The surface covered by this antibody Fv was a largely acidic patch on a transporter from Corynebacterium, formed by two helices, a loop and the edge of a strand. The structures and binding effects described here all came from computation, and none was measured at the bench.

The target sequence, possibly a single domain of the protein: MTKTYRISGPKDDVAVDSLKDELSLVDGTHEVDVDLEAGHLTVVGFTFADEDIVQAAKNAGYVIEI

The starting heavy and light variable domains: VH: QVQLQQSGAELARPGASVKLSCKASGYTFTRFLIQWLKQRPGQGLEWIGAISPNSGKTKFTQKFKDKATLTADKSSTTAYMQLSSLASEDSAVYYCARFVTRLRGFDYWGQGTTLTVSS VL: QAVVTQESALTTSPGETVTLTCRSSTGAVTTSNYANWVQEKPDHLFTGLIGGTSIRLPGVPARFSGSLIGDKAALIITGAQTEDEAIYFCALDINGYYVFGGGTKLTVL

Co-folded model of the target and the binder:
Amino acid sequence: MTKTYRISGPKDDVAVDSLKDELSLVDGTHEVDVDLEAGHLTVVGFTFADEDIVQAAKNAGYVIEI
Amino acid sequence: QVQLQQSGAELARPGASVKLSCKASGYTFTRFLIQWLKQRPGQGLEWIGAISPNSGKTKFTQKFKDKATLTADKSSTTAYMQLSSLASEDSAVYYCARFVTRLRGFDYWGQGTTLTVSS
Amino acid sequence: QAVVTQESALTTSPGETVTLTCRSSTGAVTTSNYANWVQEKPDHLFTGLIGGTSIRLPGVPARFSGSLIGDKAALIITGAQTEDEAIYFCALDINGYYVFGGGTKLTVL
Repeated sequence: MTKTYRISGPKDDVAVDSLKDELSLVDGTHEVDVDLEAGHLTVVGFTFADEDIVQAAKNAGYVIEI
Repeated sequence: QVQLQQSGAELARPGASVKLSCKASGYTFTRFLIQWLKQRPGQGLEWIGAISPNSGKTKFTQKFKDKATLTADKSSTTAYMQLSSLASEDSAVYYCARFVTRLRGFDYWGQGTTLTVSS
Repeated sequence: QAVVTQESALTTSPGETVTLTCRSSTGAVTTSNYANWVQEKPDHLFTGLIGGTSIRLPGVPARFSGSLIGDKAALIITGAQTEDEAIYFCALDINGYYVFGGGTKLTVL
């Protein structure tokens, strides 16, 4: 299962690492691709809920739209 | 220098609980995950779970989700693992390790805490 | 239940190149398993070596490298030294959970 989200937030490497770490704690996630230039977050996994991805991003200082 | 200092050896009886500590220094505690691992003699390492000191979010393997509780105290830069309902199979050396994304993994490790559960 | 398998023991000599391997019961190891290699020296002294299959961690000697070889992750020690005598563990991210191998005891004679 693969979902792409619109995301905005800090662009520095340290902030992106924090985002990836928070997403790694969401059950069912496996791969994460962050493209802040395009404003895209792609999450690959077996099963994960949108609200858990939104909360993980928020914990790392990011905003996911819709 | 990055250091993870774990608490001293523990001796416990079956059915008890124990709380192990992992004091971090030399880096920004809230920036990295803390991972917990178990090593029994003659067996490999087992991954127990992880905690974000930043958010308090945790993740466990299924085997440990009812056995272990992970917490972190930002003010003391210390992570904790509580093990409950102790049994002989819980006798092991337990490690904490810092985690730097999946691309760098487990870079710094504590010295381990030996837990002995005996009747 | 995913199982990660390593050689139980290997023997090499100073100056030799030795390759340690890491196999998954779930299939071929890929970059999506983010293979990690850690070294255990006597008295529970653990040090990270390689992350993400091939990324050498800061302070790790250049003789250590990581790669994929066939269906396995590999740790390659080019020009082994006597201080490399240790137990080496690999860990694979399998569906969001790390699974460790049993470790390879490397003897350098």

Residues are numbered sequentially along each chain, without an antibody numbering scheme. At the outset, the heavy chain lay over the target helix bearing Asp21, Glu22 and Leu25, while the light chain met the strand at Glu31. Each step tested a mutation against the baseline, the best design up to that point.

The first step examined heavy p.Lys57Arg, in CDR-H2. Predicted binding was enhanced, and the variant became the baseline. Lysine had rested against target Leu25, and arginine did the same. Both offer a positive charge on a long aliphatic stem, and with no new contact at this position, the structure left the gain unexplained.

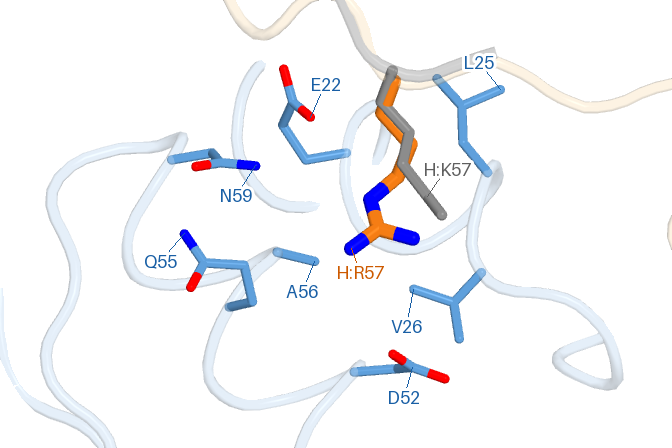
Heavy p.Lys57Arg near target Leu25 and Ala56, with the old side chain in gray, the new one in orange and target residues in blue. Each close-up shows one of several predicted models, with close polar atoms joined by dashes; the description keeps to bonds found in a majority of the models.

With heavy p.Leu33Tyr, in CDR-H1, the modelled grip on the target was far looser, and leucine was kept. It had been seated against target Asp21 and Leu25, whereas the tyrosine variant could not be placed on the target reliably. A larger, rigid ring may not have fitted so close to the helix, though there was no trustworthy structure in which to check.

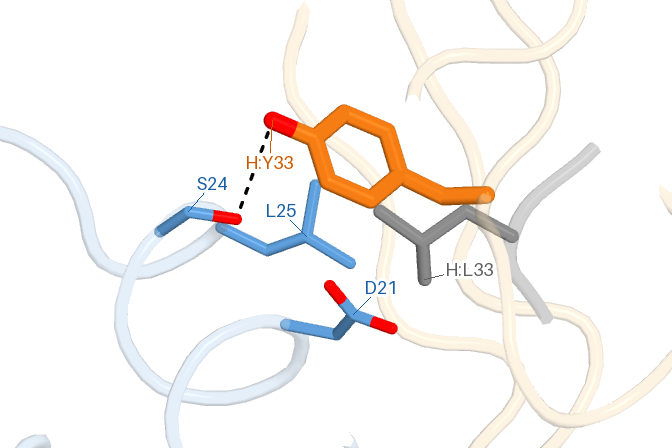
Heavy p.Leu33Tyr beside target Asp21, Ser24 and Leu25.

The predicted effect of heavy p.Ser55Gly, in CDR-H2, was much weaker binding, so the baseline stood. Serine had hydrogen-bonded to target Glu22 and leaned on Asn59. With glycine, no dependable binding arrangement emerged. Losing the hydroxyl would deprive the Glu22 carboxylate of a donor, and glycine might also have made the loop more flexible.

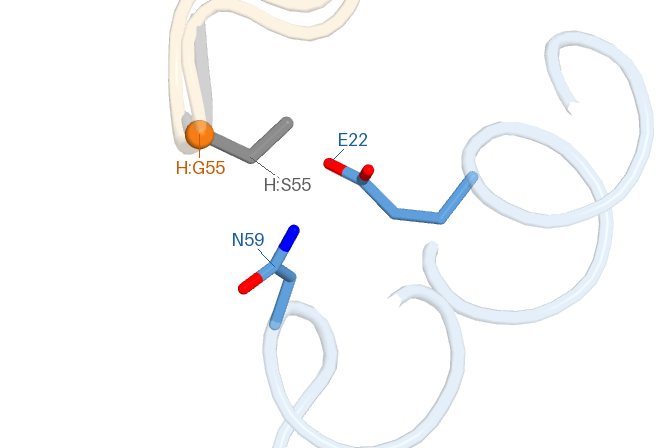
Heavy p.Ser55Gly with target Glu22 and Asn59.

Once heavy p.Arg102Ser was made in CDR-H3, the computed interaction was greatly strengthened, and the mutation was carried forward. Arginine had formed a salt bridge with target Glu31 and a hydrogen bond to the His30 backbone, while serine only grazed Asp17.

The rest of the interface shifted, however. Heavy Lys65, in the framework, gained a salt bridge with target Asp27, heavy Arg57 reached Ala56, and heavy Thr101 moved its packing from Asp17 to Lys20. The long arginine had perhaps held the antibody in a less favorable position, despite its own attractive contacts.

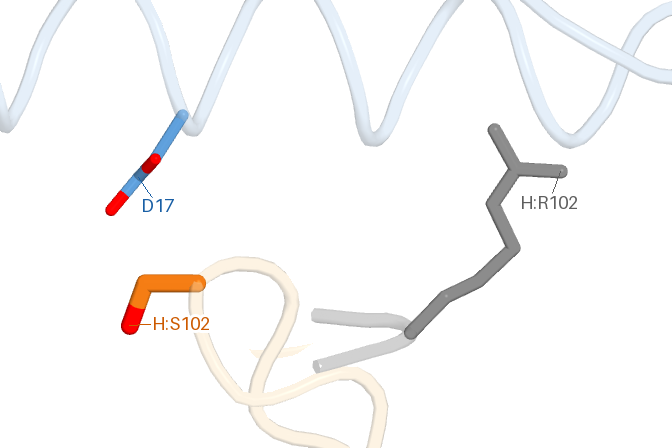
Heavy p.Arg102Ser near target Asp17, with the old binder laid onto the new pose.

Swapped into this baseline, heavy p.Arg57Met did not appreciably alter predicted binding and was not adopted. Arginine had touched target Leu25 and Ala56, and methionine retained only Leu25. Since a neutral side chain served about as well, neither the charge nor the Ala56 contact appeared essential.

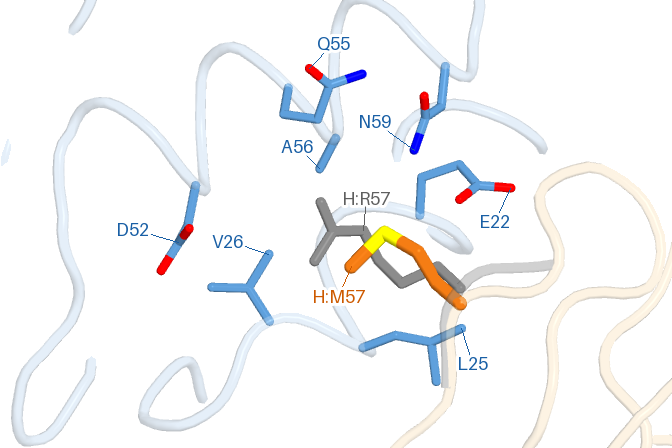
Heavy p.Arg57Met near target Leu25 and Ala56.

The next step examined light p.Ser32Ala, in CDR-L1. Computed binding was essentially unaffected, and serine stayed. Its hydrogen bond to target Glu31 disappeared, as did the contact between heavy Arg57 and Ala56, but the backbone hydrogen bond to target His30 survived. Main-chain bonds can outlast a change of side chain, and the hydroxyl apparently added little.

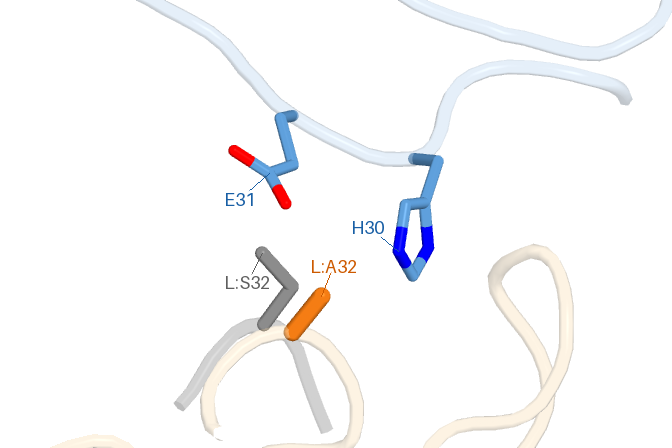
Light p.Ser32Ala with target His30 and Glu31.

For heavy p.Thr101Trp, in CDR-H3, the predicted grip was looser than before, and the variant was set aside. Threonine had lain against target Lys20 and hydrogen-bonded to Asp21. Tryptophan kept the Lys20 contact but lost the bond, suggesting that aromatic bulk was a poor substitute for a polar partner to the aspartate.

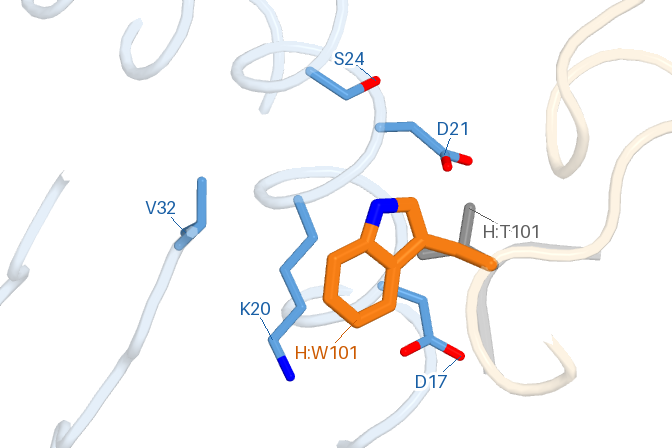
Heavy p.Thr101Trp near target Asp17, Lys20, Asp21 and Ser24.

At the same position, the modelled effect of heavy p.Thr101Arg was stronger binding, and this became the baseline. Arginine stretched along target Asp17, Lys20 and Asp21, replaced threonine's hydrogen bond to Asp21 with a salt bridge, and hydrogen-bonded to Ser24. Heavy Arg57 lost touch with Ala56. The gain plausibly came from a flexible stem that could follow the helix and bring a positive charge to an acidic residue.

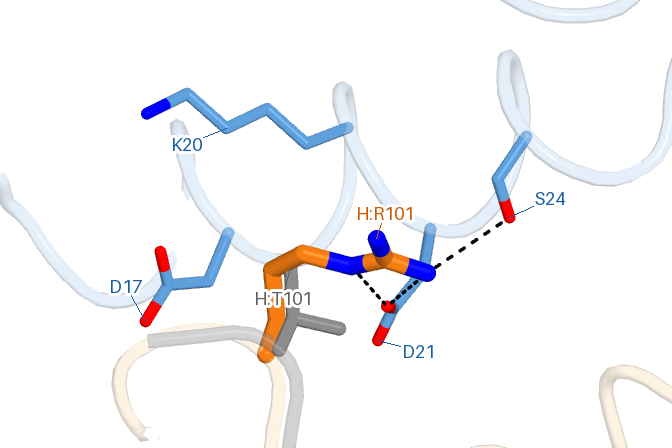
Heavy p.Thr101Arg with target Asp17, Lys20, Asp21 and Ser24.

Once light p.Tyr97Asn was made in CDR-L3, the predicted interaction was preserved at about its previous level, and the baseline was unchanged. Tyrosine had only brushed Asp27 and Gly28 in the target loop, and the shorter asparagine made no consistent contact. The ring seemed to have been contributing little.

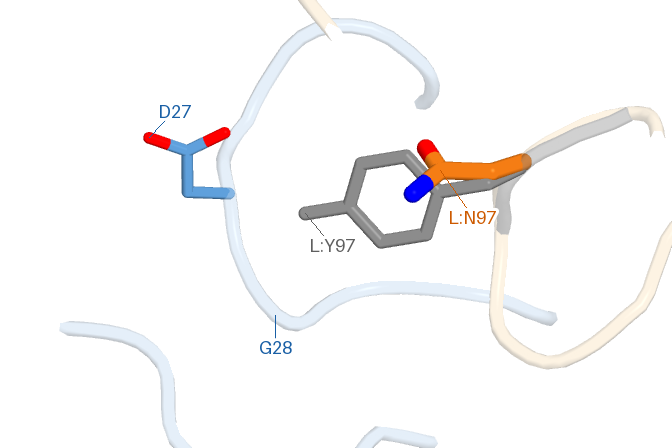
Light p.Tyr97Asn near target Asp27 and Gly28.

Introduced into the baseline, heavy p.Arg57Gly left modelled binding much as it was, so arginine remained. The packing against target Leu25 dwindled to a faint touch. Together with the methionine result, this suggested that the side chain was dispensable in these later designs, and that the earlier advantage over lysine did not reflect an anchoring contact.

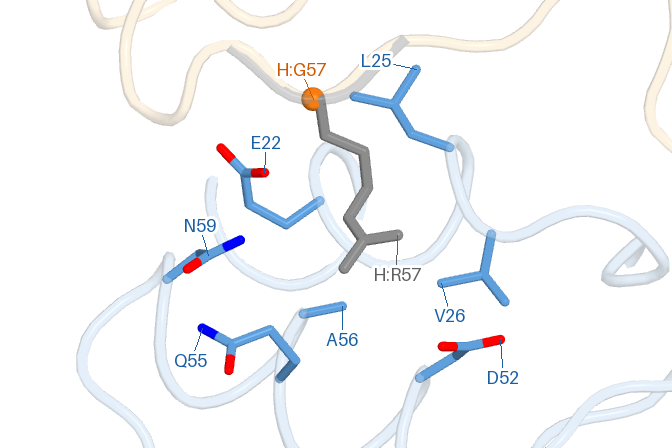
Heavy p.Arg57Gly near target Leu25 and Val26.

Another step examined heavy p.Leu33Ala. Predicted binding was sharply diminished, and leucine was again retained. Alanine lost leucine's contact with target Leu25 and scarcely reached Asp21. Heavy Arg101 also came away from Asp17, and new contacts from heavy Arg57 to Val26 and Ala56 did not compensate. With both alanine and tyrosine faring badly, this site appeared to need a nonpolar side chain of about leucine's size and shape.

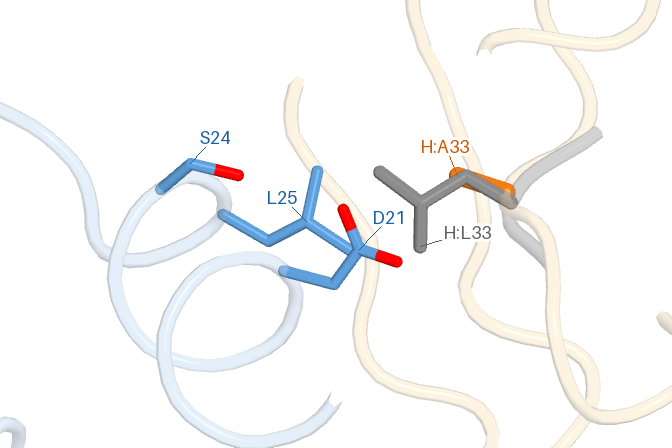
Heavy p.Leu33Ala beside target Asp21, Ser24 and Leu25.

With heavy p.Arg104Ile, in CDR-H3, the computed grip was about as tight as before, and the mutation was not kept. Arginine had been only marginally in touch with target Glu31, and isoleucine had no lasting contact, although light Asp93 gained a hydrogen bond to target His30. Being near a glutamate had apparently not made this arginine important.

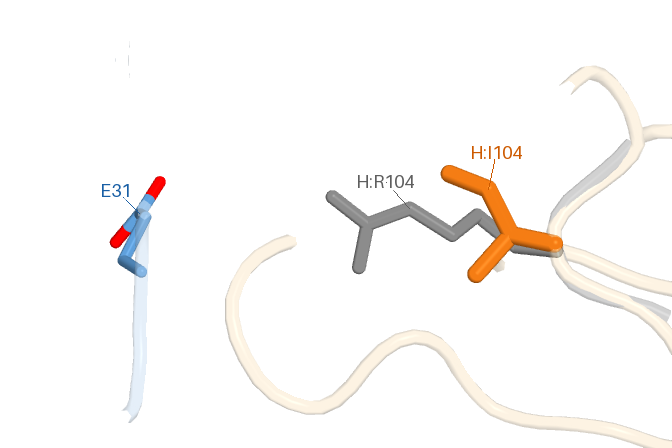
Heavy p.Arg104Ile near target Glu31.

The expected effect of light p.Ser32Asp was binding neither noticeably stronger nor weaker, leaving serine in place. In this baseline, serine merely skimmed target His30, and aspartate made no stable contact. A negative charge might repel an acidic target, but this one probably sat too far out to matter.

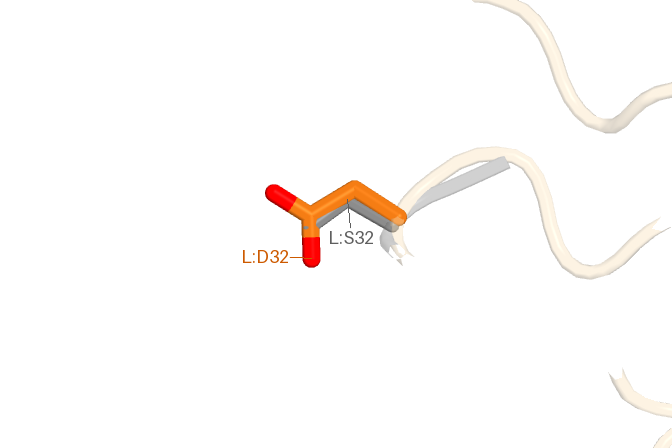
Light p.Ser32Asp, with no target residue close enough to be drawn.

Once heavy p.Arg101Tyr was made, the predicted interaction was undermined, and arginine was kept. Tyrosine lay against target Lys20 and Ser24 but gave up the Asp21 salt bridge, the Ser24 hydrogen bond and the Asp17 contact. Heavy Arg57 regained Ala56. Like tryptophan, tyrosine failed to bond with Asp21, supporting the inference that this polar link mattered more than ring surface.

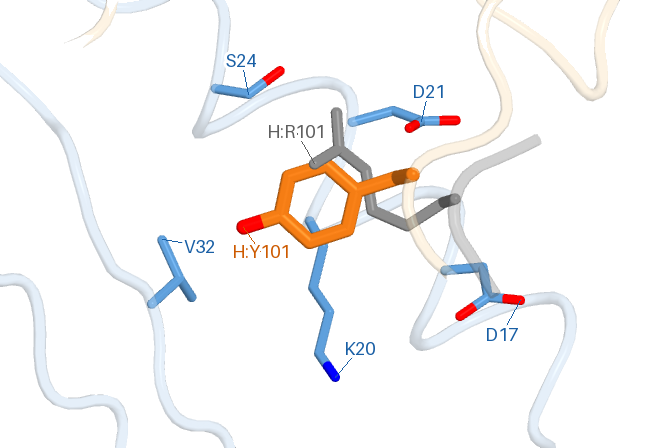
Heavy p.Arg101Tyr with target Asp17, Lys20, Asp21 and Ser24.

Placed in the baseline, heavy p.Arg31Met, in CDR-H1, made little difference to computed binding and was not adopted. Arginine had rested on target Val14, whereas methionine touched Val14 and Asp21 only lightly. The arginine had formed no salt bridge, which may be why its charge was not missed.

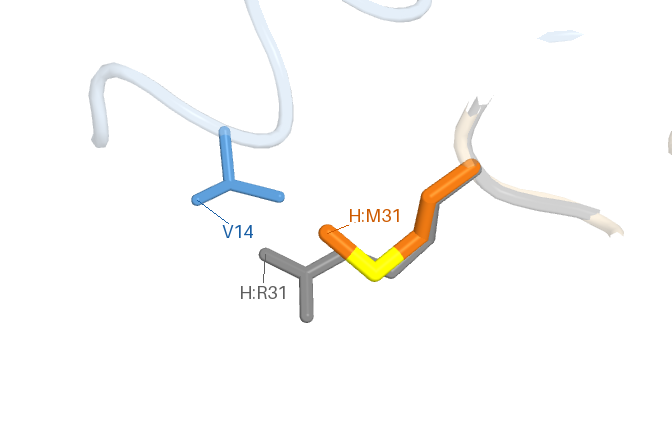
Heavy p.Arg31Met near target Val14.

The best design overall carried heavy p.Lys57Arg, p.Thr101Arg and p.Arg102Ser, with the light chain unchanged. It was predicted to bind far better than the starting antibody, and its interface was modelled with confidence.

Its sequences: VH: QVQLQQSGAELARPGASVKLSCKASGYTFTRFLIQWLKQRPGQGLEWIGAISPNSGRTKFTQKFKDKATLTADKSSTTAYMQLSSLASEDSAVYYCARFVRSLRGFDYWGQGTTLTVSS VL: QAVVTQESALTTSPGETVTLTCRSSTGAVTTSNYANWVQEKPDHLFTGLIGGTSIRLPGVPARFSGSLIGDKAALIITGAQTEDEAIYFCALDINGYYVFGGGTKLTVL

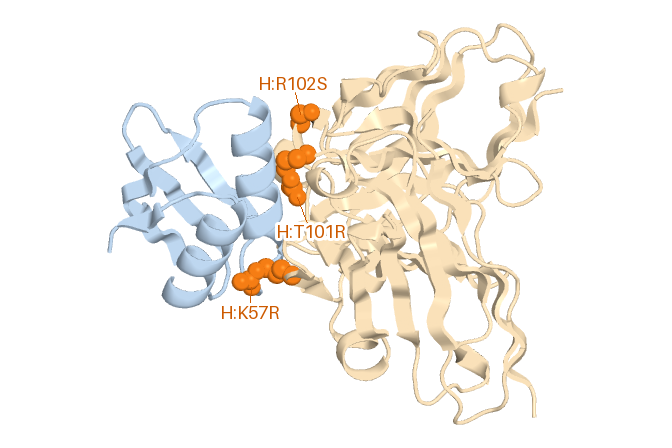
The whole final complex, with the target in pale blue, the binder in pale orange and side chains that differ from the start as orange spheres.

Taken together, the predictions favored a close fit to the target helix running from Asp17 to Leu25. Heavy position 33 needed a medium-sized aliphatic side chain, leucine, against Asp21 and Leu25. Heavy position 55 favored serine, whose hydroxyl joined heavy Ser52 and Asn54 in bonding to target Glu22. Heavy position 101 did best with a long, positive side chain reaching Asp21 and Ser24, while its neighbor at 102 did much better as a small serine.

Heavy Lys59 at the backbone of target Ser24 and Thr29, heavy Lys65 at Asp27, light Tyr34 at Glu31 and light Gly96 at His30 also contributed contacts, though none was tested by mutation. Heavy positions 31 and 104, light positions 32 and 97, and heavy 57 in the later designs tolerated the replacements tried. The predictions argued against a much larger or smaller residue at heavy 33, glycine at heavy 55, aromatics at heavy 101 and arginine at heavy 102. Even on this acidic surface, they favored positive charge only at particular positions.